# Shaping a minibinder against a DUF2917 protein

Our target was a DUF2917 domain-containing protein from unclassified Caldilineaceae, possibly a single domain of it. The site lay mostly on its beta strands, where hydrophobic side chains mingled with arginines and polar groups.

The target sequence: MGQEVAIDEKVRVAVRALPAGKIAPRSFVWQGSTHFVIALGRQWVEEVDGVGWRCFLVQTQGQNSFELRWEPVEDEWVLHRGWLVNLV

The starting minibinder, 68 residues long: SEEERREMVRELTRIVARATRLYERLKRQGFSTAEINEAAYRRYDPIWRRKFGPNSEIYFFFLDPDEQ

Predicted structure:
Amino acid sequence: MGQEVAIDEKVRVAVRALPAGKIAPRSFVWQGSTHFVIALGRQWVEEVDGVGWRCFLVQTQGQNSFELRWEPVEDEWVLHRGWLVNLV
Amino acid sequence: SEEERREMVRELTRIVARATRLYERLKRQGFSTAEINEAAYRRYDPIWRRKFGPNSEIYFFFLDPDEQ
Repeated sequence: MGQEVAIDEKVRVAVRALPAGKIAPRSFVWQGSTHFVIALGRQWVEEVDGVGWRCFLVQTQGQNSFELRWEPVEDEWVLHRGWLVNLV
Repeated sequence: SEEERREMVRELTRIVARATRLYERLKRQGFSTAEINEAAYRRYDPIWRRKFGPNSEIYFFFLDPDEQ
């Protein structure tokens, strides 16, 4: 498991379709690089100041894991935190 | 809870490492990426749901080299 790092940055996310009309992150751009999601392990809802965020626990290539959060009304994505194996 | 989240990250890391090895083996045997993603789902989703609940699912999206 990588080292937990707080990020809290807006990110651009490409989405993919899941069954039943749901979406999930396909890739996101962070620190000038595109990170492709290879596994989606958990979805849940967090309420922050009365606003519901759909959260996604994902893993990308290189064994890094990330928590992405989506606010569907404004269509905003935040990279909340990561568990990073290589911090270089 | 944060302890549950840490456990989920740990388990996801373990499962993806195993699924990556499965991907490499099946790819050498000539299976398509779509077949491999399905095989990984069938093998690991029951384990994931047993640990984290019936409403949790795990999906795999190993990339076809031709799609990158």

The binder laid its first helix across the target's Leu57, Gln59 and Trp83, while a strand and the following loop made backbone hydrogen bonds with the target's Leu40 and Ile38. Every complex here was modelled, and every binding outcome was predicted rather than measured. Each mutant was built from the best binder so far, the current lead, and compared with it.

## The middle of the helix and the paired strand

We begin with two swaps: phenylalanine in place of Leu12, which touched the target's Leu57 and Gln59, and isoleucine in place of Tyr59, which lay against its Leu40. This mutant was a better predicted binder and became the current lead. Phe12 kept leucine's partners and added the target's Ala39, Leu40, Gly41 and Val58, while Ile59 retained only the backbone bond. Broader packing may have helped, but neither swap was tested alone.

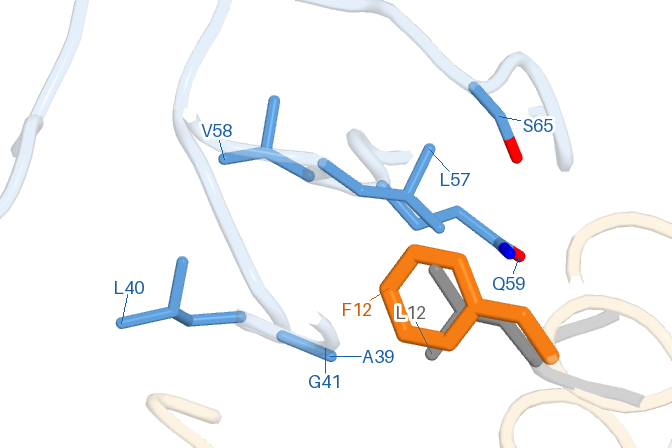
Phenylalanine (orange) in place of Leu12 (gray), with target residues including Ala39, Leu57 and Gln59 in blue. The close-ups each come from a single predicted structure, whose polar contacts are dashed; some don't hold up in repeat predictions, and the text doesn't count them.

Next came asparagine in place of Phe60, whose ring rested on the target's Ala39. Computed binding went down sharply. No reliable bound arrangement emerged, suggesting that the ring helped to seat the strand.

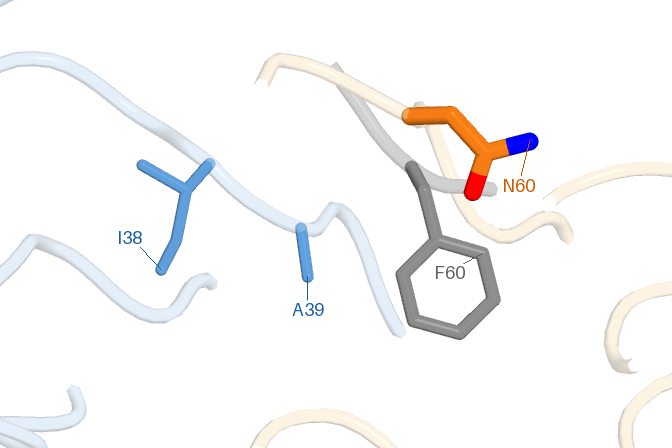
Asparagine in place of Phe60, with the target's Ile38 and Ala39.

Another mutant combined phenylalanine in place of Thr13, which touched the target's Met1, with tryptophan in place of Ile58, which grazed its Leu40 and Gly41. It came out far behind in the prediction. The binder could not be placed with confidence, and either bulky newcomer might have been responsible.

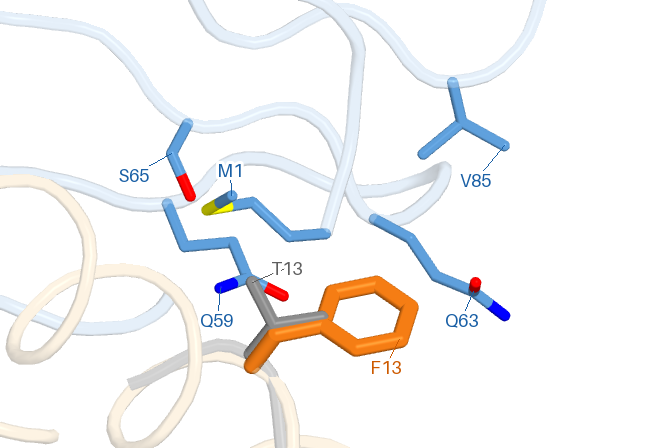
Phenylalanine in place of Thr13, overlaid on the earlier design's pose, with the target's Met1, Gln59 and Ser65.

What about asparagine in place of Phe61, a loop residue that contacted the target's Arg16, Leu18 and Ile38? This was computed to be unfavorable. The backbone bond to Ile38 survived, so the loss of side-chain packing was the likely cost.

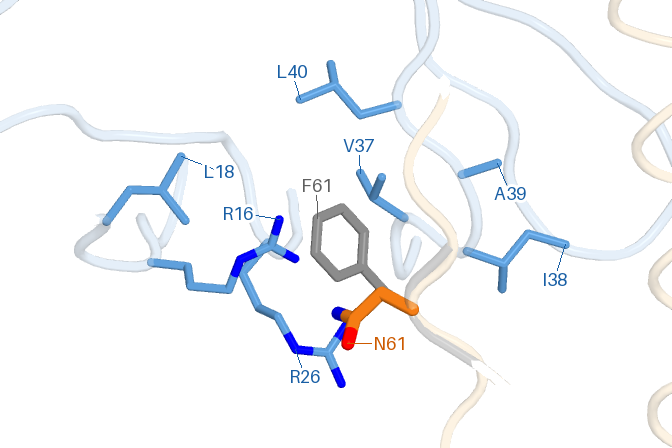
Asparagine in place of Phe61, with the target's Arg16, Leu18 and Ile38.

## The start of the helix and the end of the strand

Then came leucine in place of Arg5, which leaned on the target's Trp83 and sat near its Arg81. Computed binding went up, and the swap was carried forward. Leucine kept the Trp83 contact without bringing a positive charge close to Arg81, which probably relieved a repulsion. Elsewhere, the binder's Leu63 met the target's Phe36.

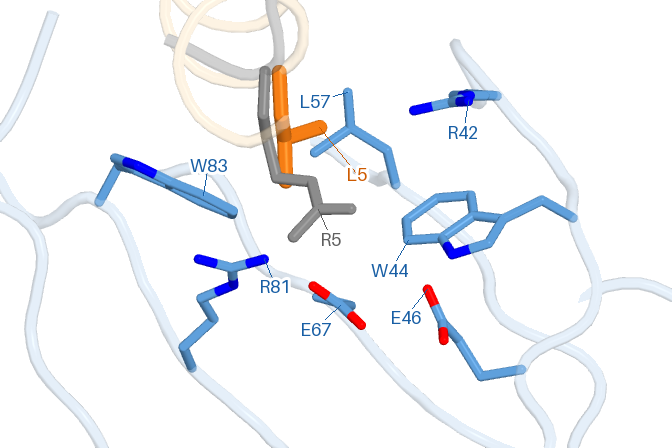
Leucine in place of Arg5, with the target's Trp44, Arg81 and Trp83.

Asparagine in place of Phe61 was tried again on this lead, where the ring still touched the target's Arg16, Leu18 and Ile38. The mutant was a poorer predicted binder. This time asparagine added a hydrogen bond to Arg16, but that apparently could not make up for the missing ring.

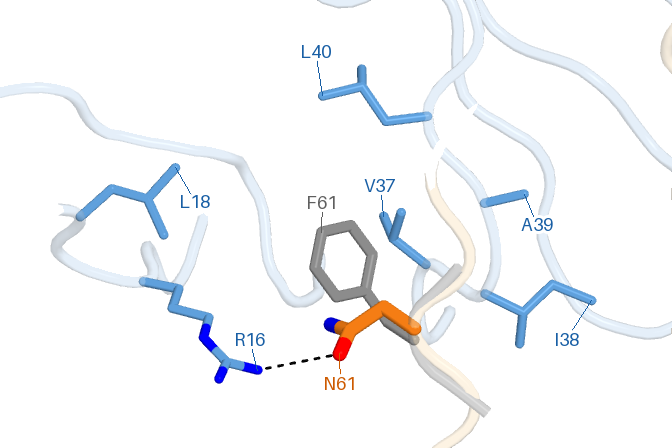
Asparagine in place of Phe61, beside the target's Arg16, Leu18 and Ile38.

Next door, isoleucine in place of Phe60 offered the target's Ala39 a different hydrophobic partner. It was predicted to be very harmful. Isoleucine scarcely reached the target's Ile38 and Ala39, and the binder's Phe61 traded the target's Leu18 for Val37, Ala39 and Leu40. Hydrophobicity alone seemed insufficient to hold this segment in position.

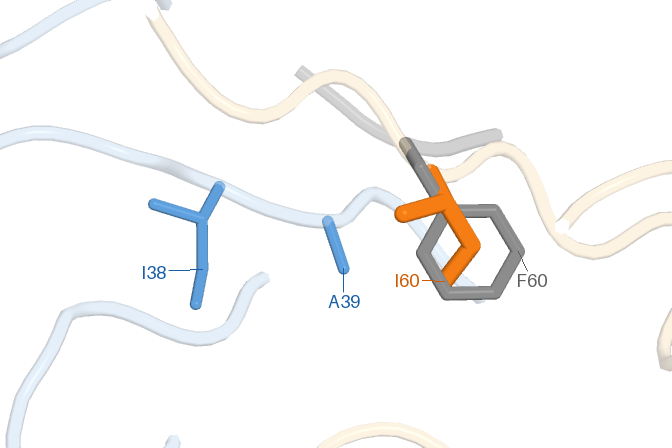
Isoleucine in place of Phe60, with the target's Ile38 and Ala39.

Back on the helix, the swap was glutamate in place of Leu5, which touched the target's Trp83. Computed binding hardly moved, and leucine stayed. Glutamate formed a salt bridge with the target's Arg81, but it also approached the target's Glu4, and the binder's Glu2 lost its own bridge to Arg81. In effect, one acid seemed to take over from another.

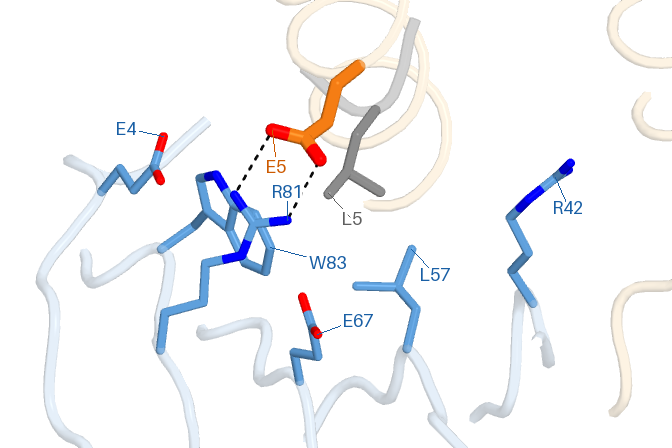
Glutamate in place of Leu5, with the target's Glu4, Arg81 and Trp83.

The next mutant had valine in place of Phe60, the ring over the target's Ala39. It was a far poorer predicted binder. Like isoleucine, valine made only glancing contact, and the binder's Phe61 changed partners in the same way. These branched side chains generally suit strands, but here they probably lacked the ring's reach and shape.

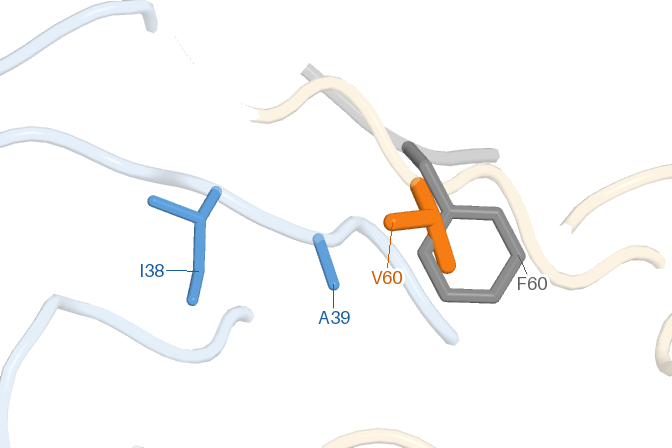
Valine in place of Phe60, with the target's Ile38 and Ala39.

## The center of the site and the approach to the strand

Now consider glutamine in place of Phe12, which spanned the target's Ala39 to Gly41 and Leu57 to Gln59. The swap was predicted to be harmless but brought no gain, so phenylalanine remained. Glutamine still lay against Leu57 and Gln59, and it hydrogen-bonded to the target's Ser65 and the backbone of Gly41 and Val58. Well-placed polar bonds apparently compensated for the lost packing.

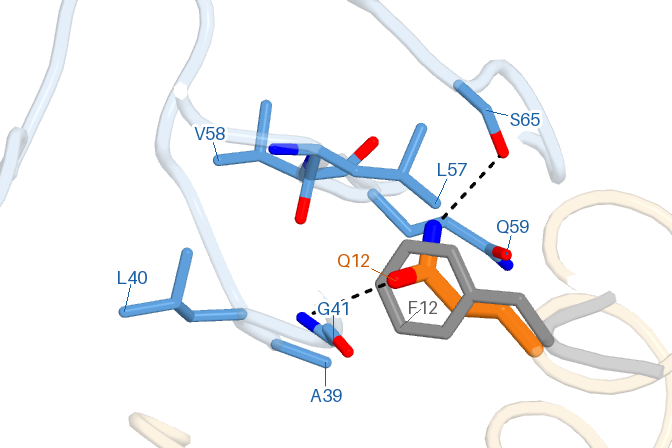
Glutamine in place of Phe12, with the target's Gly41, Val58 and Ser65.

In the loop before the strand, glutamate went in place of Ser56, which had no consistent partner on the target. This mutant came out ahead in the prediction and became the current lead. Glu56 formed a salt bridge with the target's Arg42, as did the binder's Glu4. That charge pairing seemed to outweigh the loss of contact between the binder's Trp48 and the target's Gly41.

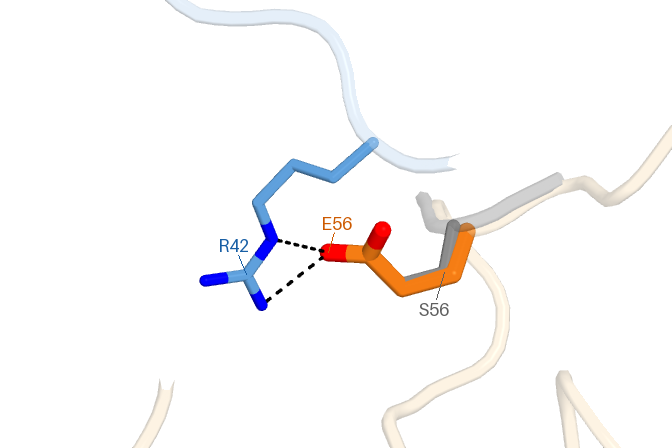
Glutamate in place of Ser56, with the target's Arg42.

One residue along came alanine in place of Glu57, which only brushed the target's Leu40 and Gly41. Computed binding was about the same, and the lead stood. Alanine remained just as peripheral, suggesting that the acid had contributed little.

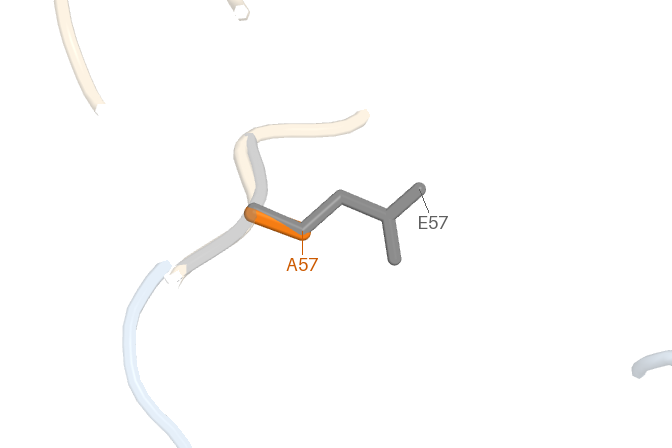
Alanine in place of Glu57, with no target residue close enough to be drawn.

Arginine in place of Glu57 then reversed the charge at that lightly touching position. The prediction came out about level, and the swap was not kept. Arginine merely skirted the target's Leu40, Gly41 and Arg42, so its charge was probably too remote to matter.

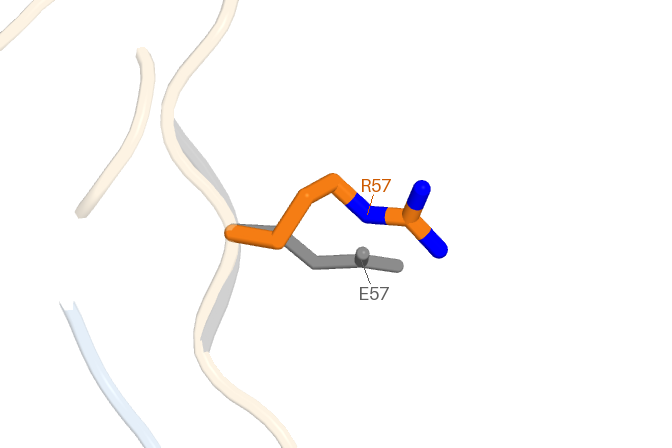
Arginine in place of Glu57, with no target residue near enough to show.

## The helix face and the flanking contacts

Returning to the helix, we had tryptophan in place of Leu5, which by now touched the target's Trp44 and Trp83. This was computed to be neutral, and leucine was retained. The larger ring also reached the target's Arg42 and Leu57, but the binder's Glu2 and Glu4 lost their salt bridges, and its Val9 lost Leu57. Gains and losses may have cancelled.

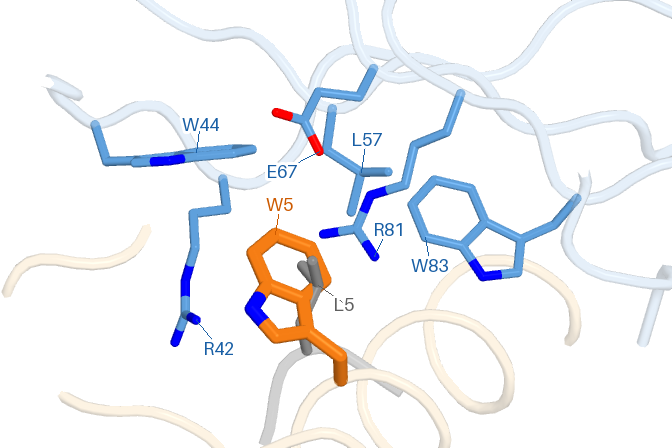
Tryptophan in place of Leu5, with the target's Arg42, Trp44, Leu57 and Trp83.

Farther along came tryptophan in place of Val16, which nestled against the target's Ile38, Ala39 and Gln59. Computed binding went down steeply. Tryptophan kept Ile38 and Gln59, lost Ala39 and reached the target's Gln63. It may have been too bulky, although those contacts alone did not explain so large a drop.

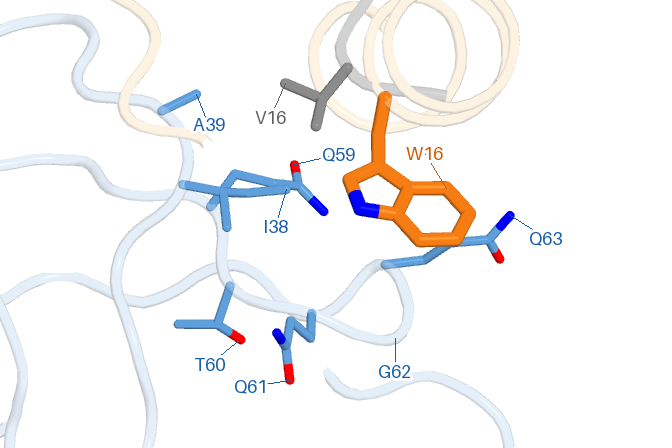
Tryptophan in place of Val16, with the target's Ile38, Ala39, Gln59 and Gln63.

A double mutant carried lysine in place of Glu56, the partner of the target's Arg42, and isoleucine in place of Phe61, which touched its Arg16, Leu18 and Ile38. The pair was computed to be strongly unfavorable. Lysine set a positive charge beside Arg42, whose bridges to the binder disappeared, while isoleucine failed to reach Leu18. Both swaps plausibly hurt, but their shares could not be separated.

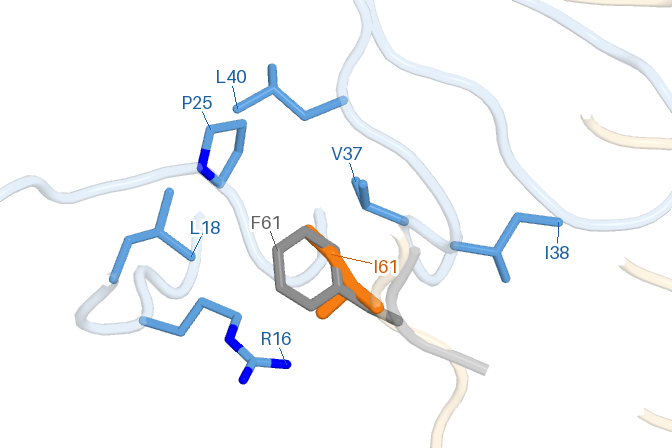
Isoleucine in place of Phe61, with the target's Arg16, Leu18 and Ile38.

Then there was glutamine in place of Met8, which lay against the target's Arg42 and Leu57. This mutant came out behind in the prediction. Glutamine kept Arg42 but lost Leu57, presumably because an amide suited that hydrophobic surface less well than methionine did.

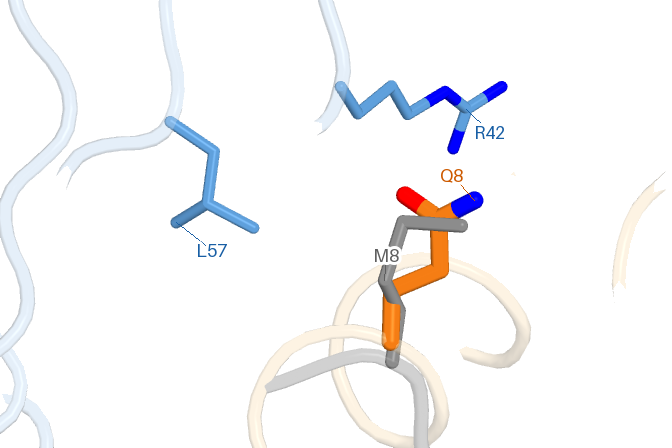
Glutamine in place of Met8, with the target's Arg42 and Leu57.

Another pairing put glutamate in place of Leu5, which touched the target's Trp44 and Trp83, and phenylalanine in place of Ile59, whose backbone bonded to its Leu40. Computed binding was essentially unchanged, and neither swap was kept. Phe59 preserved that bond and added packing against Leu40. Glu5 bridged to the target's Arg81 but sat near its Glu4 and Glu67, and the binder's Glu2 and Glu4 lost their bridges. Again, the changes appeared to balance.

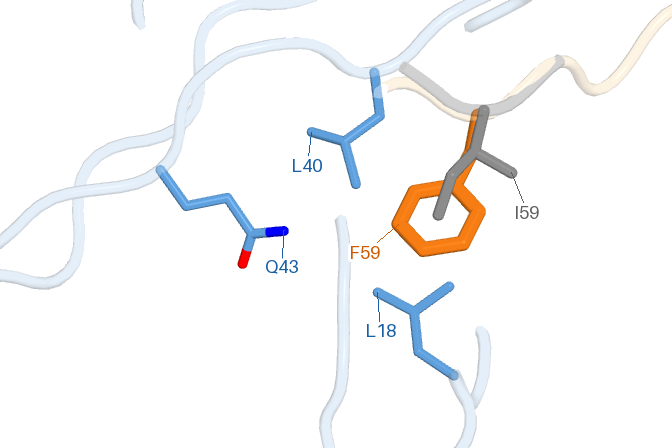
Phenylalanine in place of Ile59, with the target's Leu18, Leu40 and Gln43.

## The interface as a whole

The best design carried leucine in place of Arg5, phenylalanine in place of Leu12, glutamate in place of Ser56 and isoleucine in place of Tyr59. It was a far better predicted binder than the start, with a confidently modelled interface.

Its sequence: SEEELREMVREFTRIVARATRLYERLKRQGFSTAEINEAAYRRYDPIWRRKFGPNEEIIFFFLDPDEQ

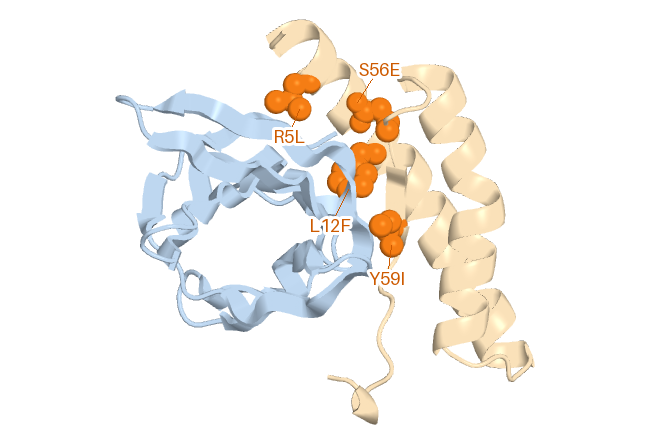
The final complex, with the target pale blue, the binder pale orange and the side chains that differ from the start as orange spheres.

So what did this target want? The predictions favored backbone pairing with its Ile38 and Leu40, supported by the binder's Phe60 over the target's Ala39 and Phe61 against its Arg16 and Leu18. On the binder's helix, they favored hydrophobic Met8 and compact Val16, while position 12 could either pack broadly as phenylalanine or hydrogen-bond as glutamine. They also favored an acid at binder position 56, facing the target's Arg42.

There was more freedom at binder position 5, where leucine, glutamate and tryptophan fared alike, and at 57 and apparently 59. The predictions argued against smaller, nonaromatic residues at 60 or 61, tryptophan at 16 and glutamine at 8, and they suggested keeping positive charges away from the target's Arg81 and, less certainly, its Arg42.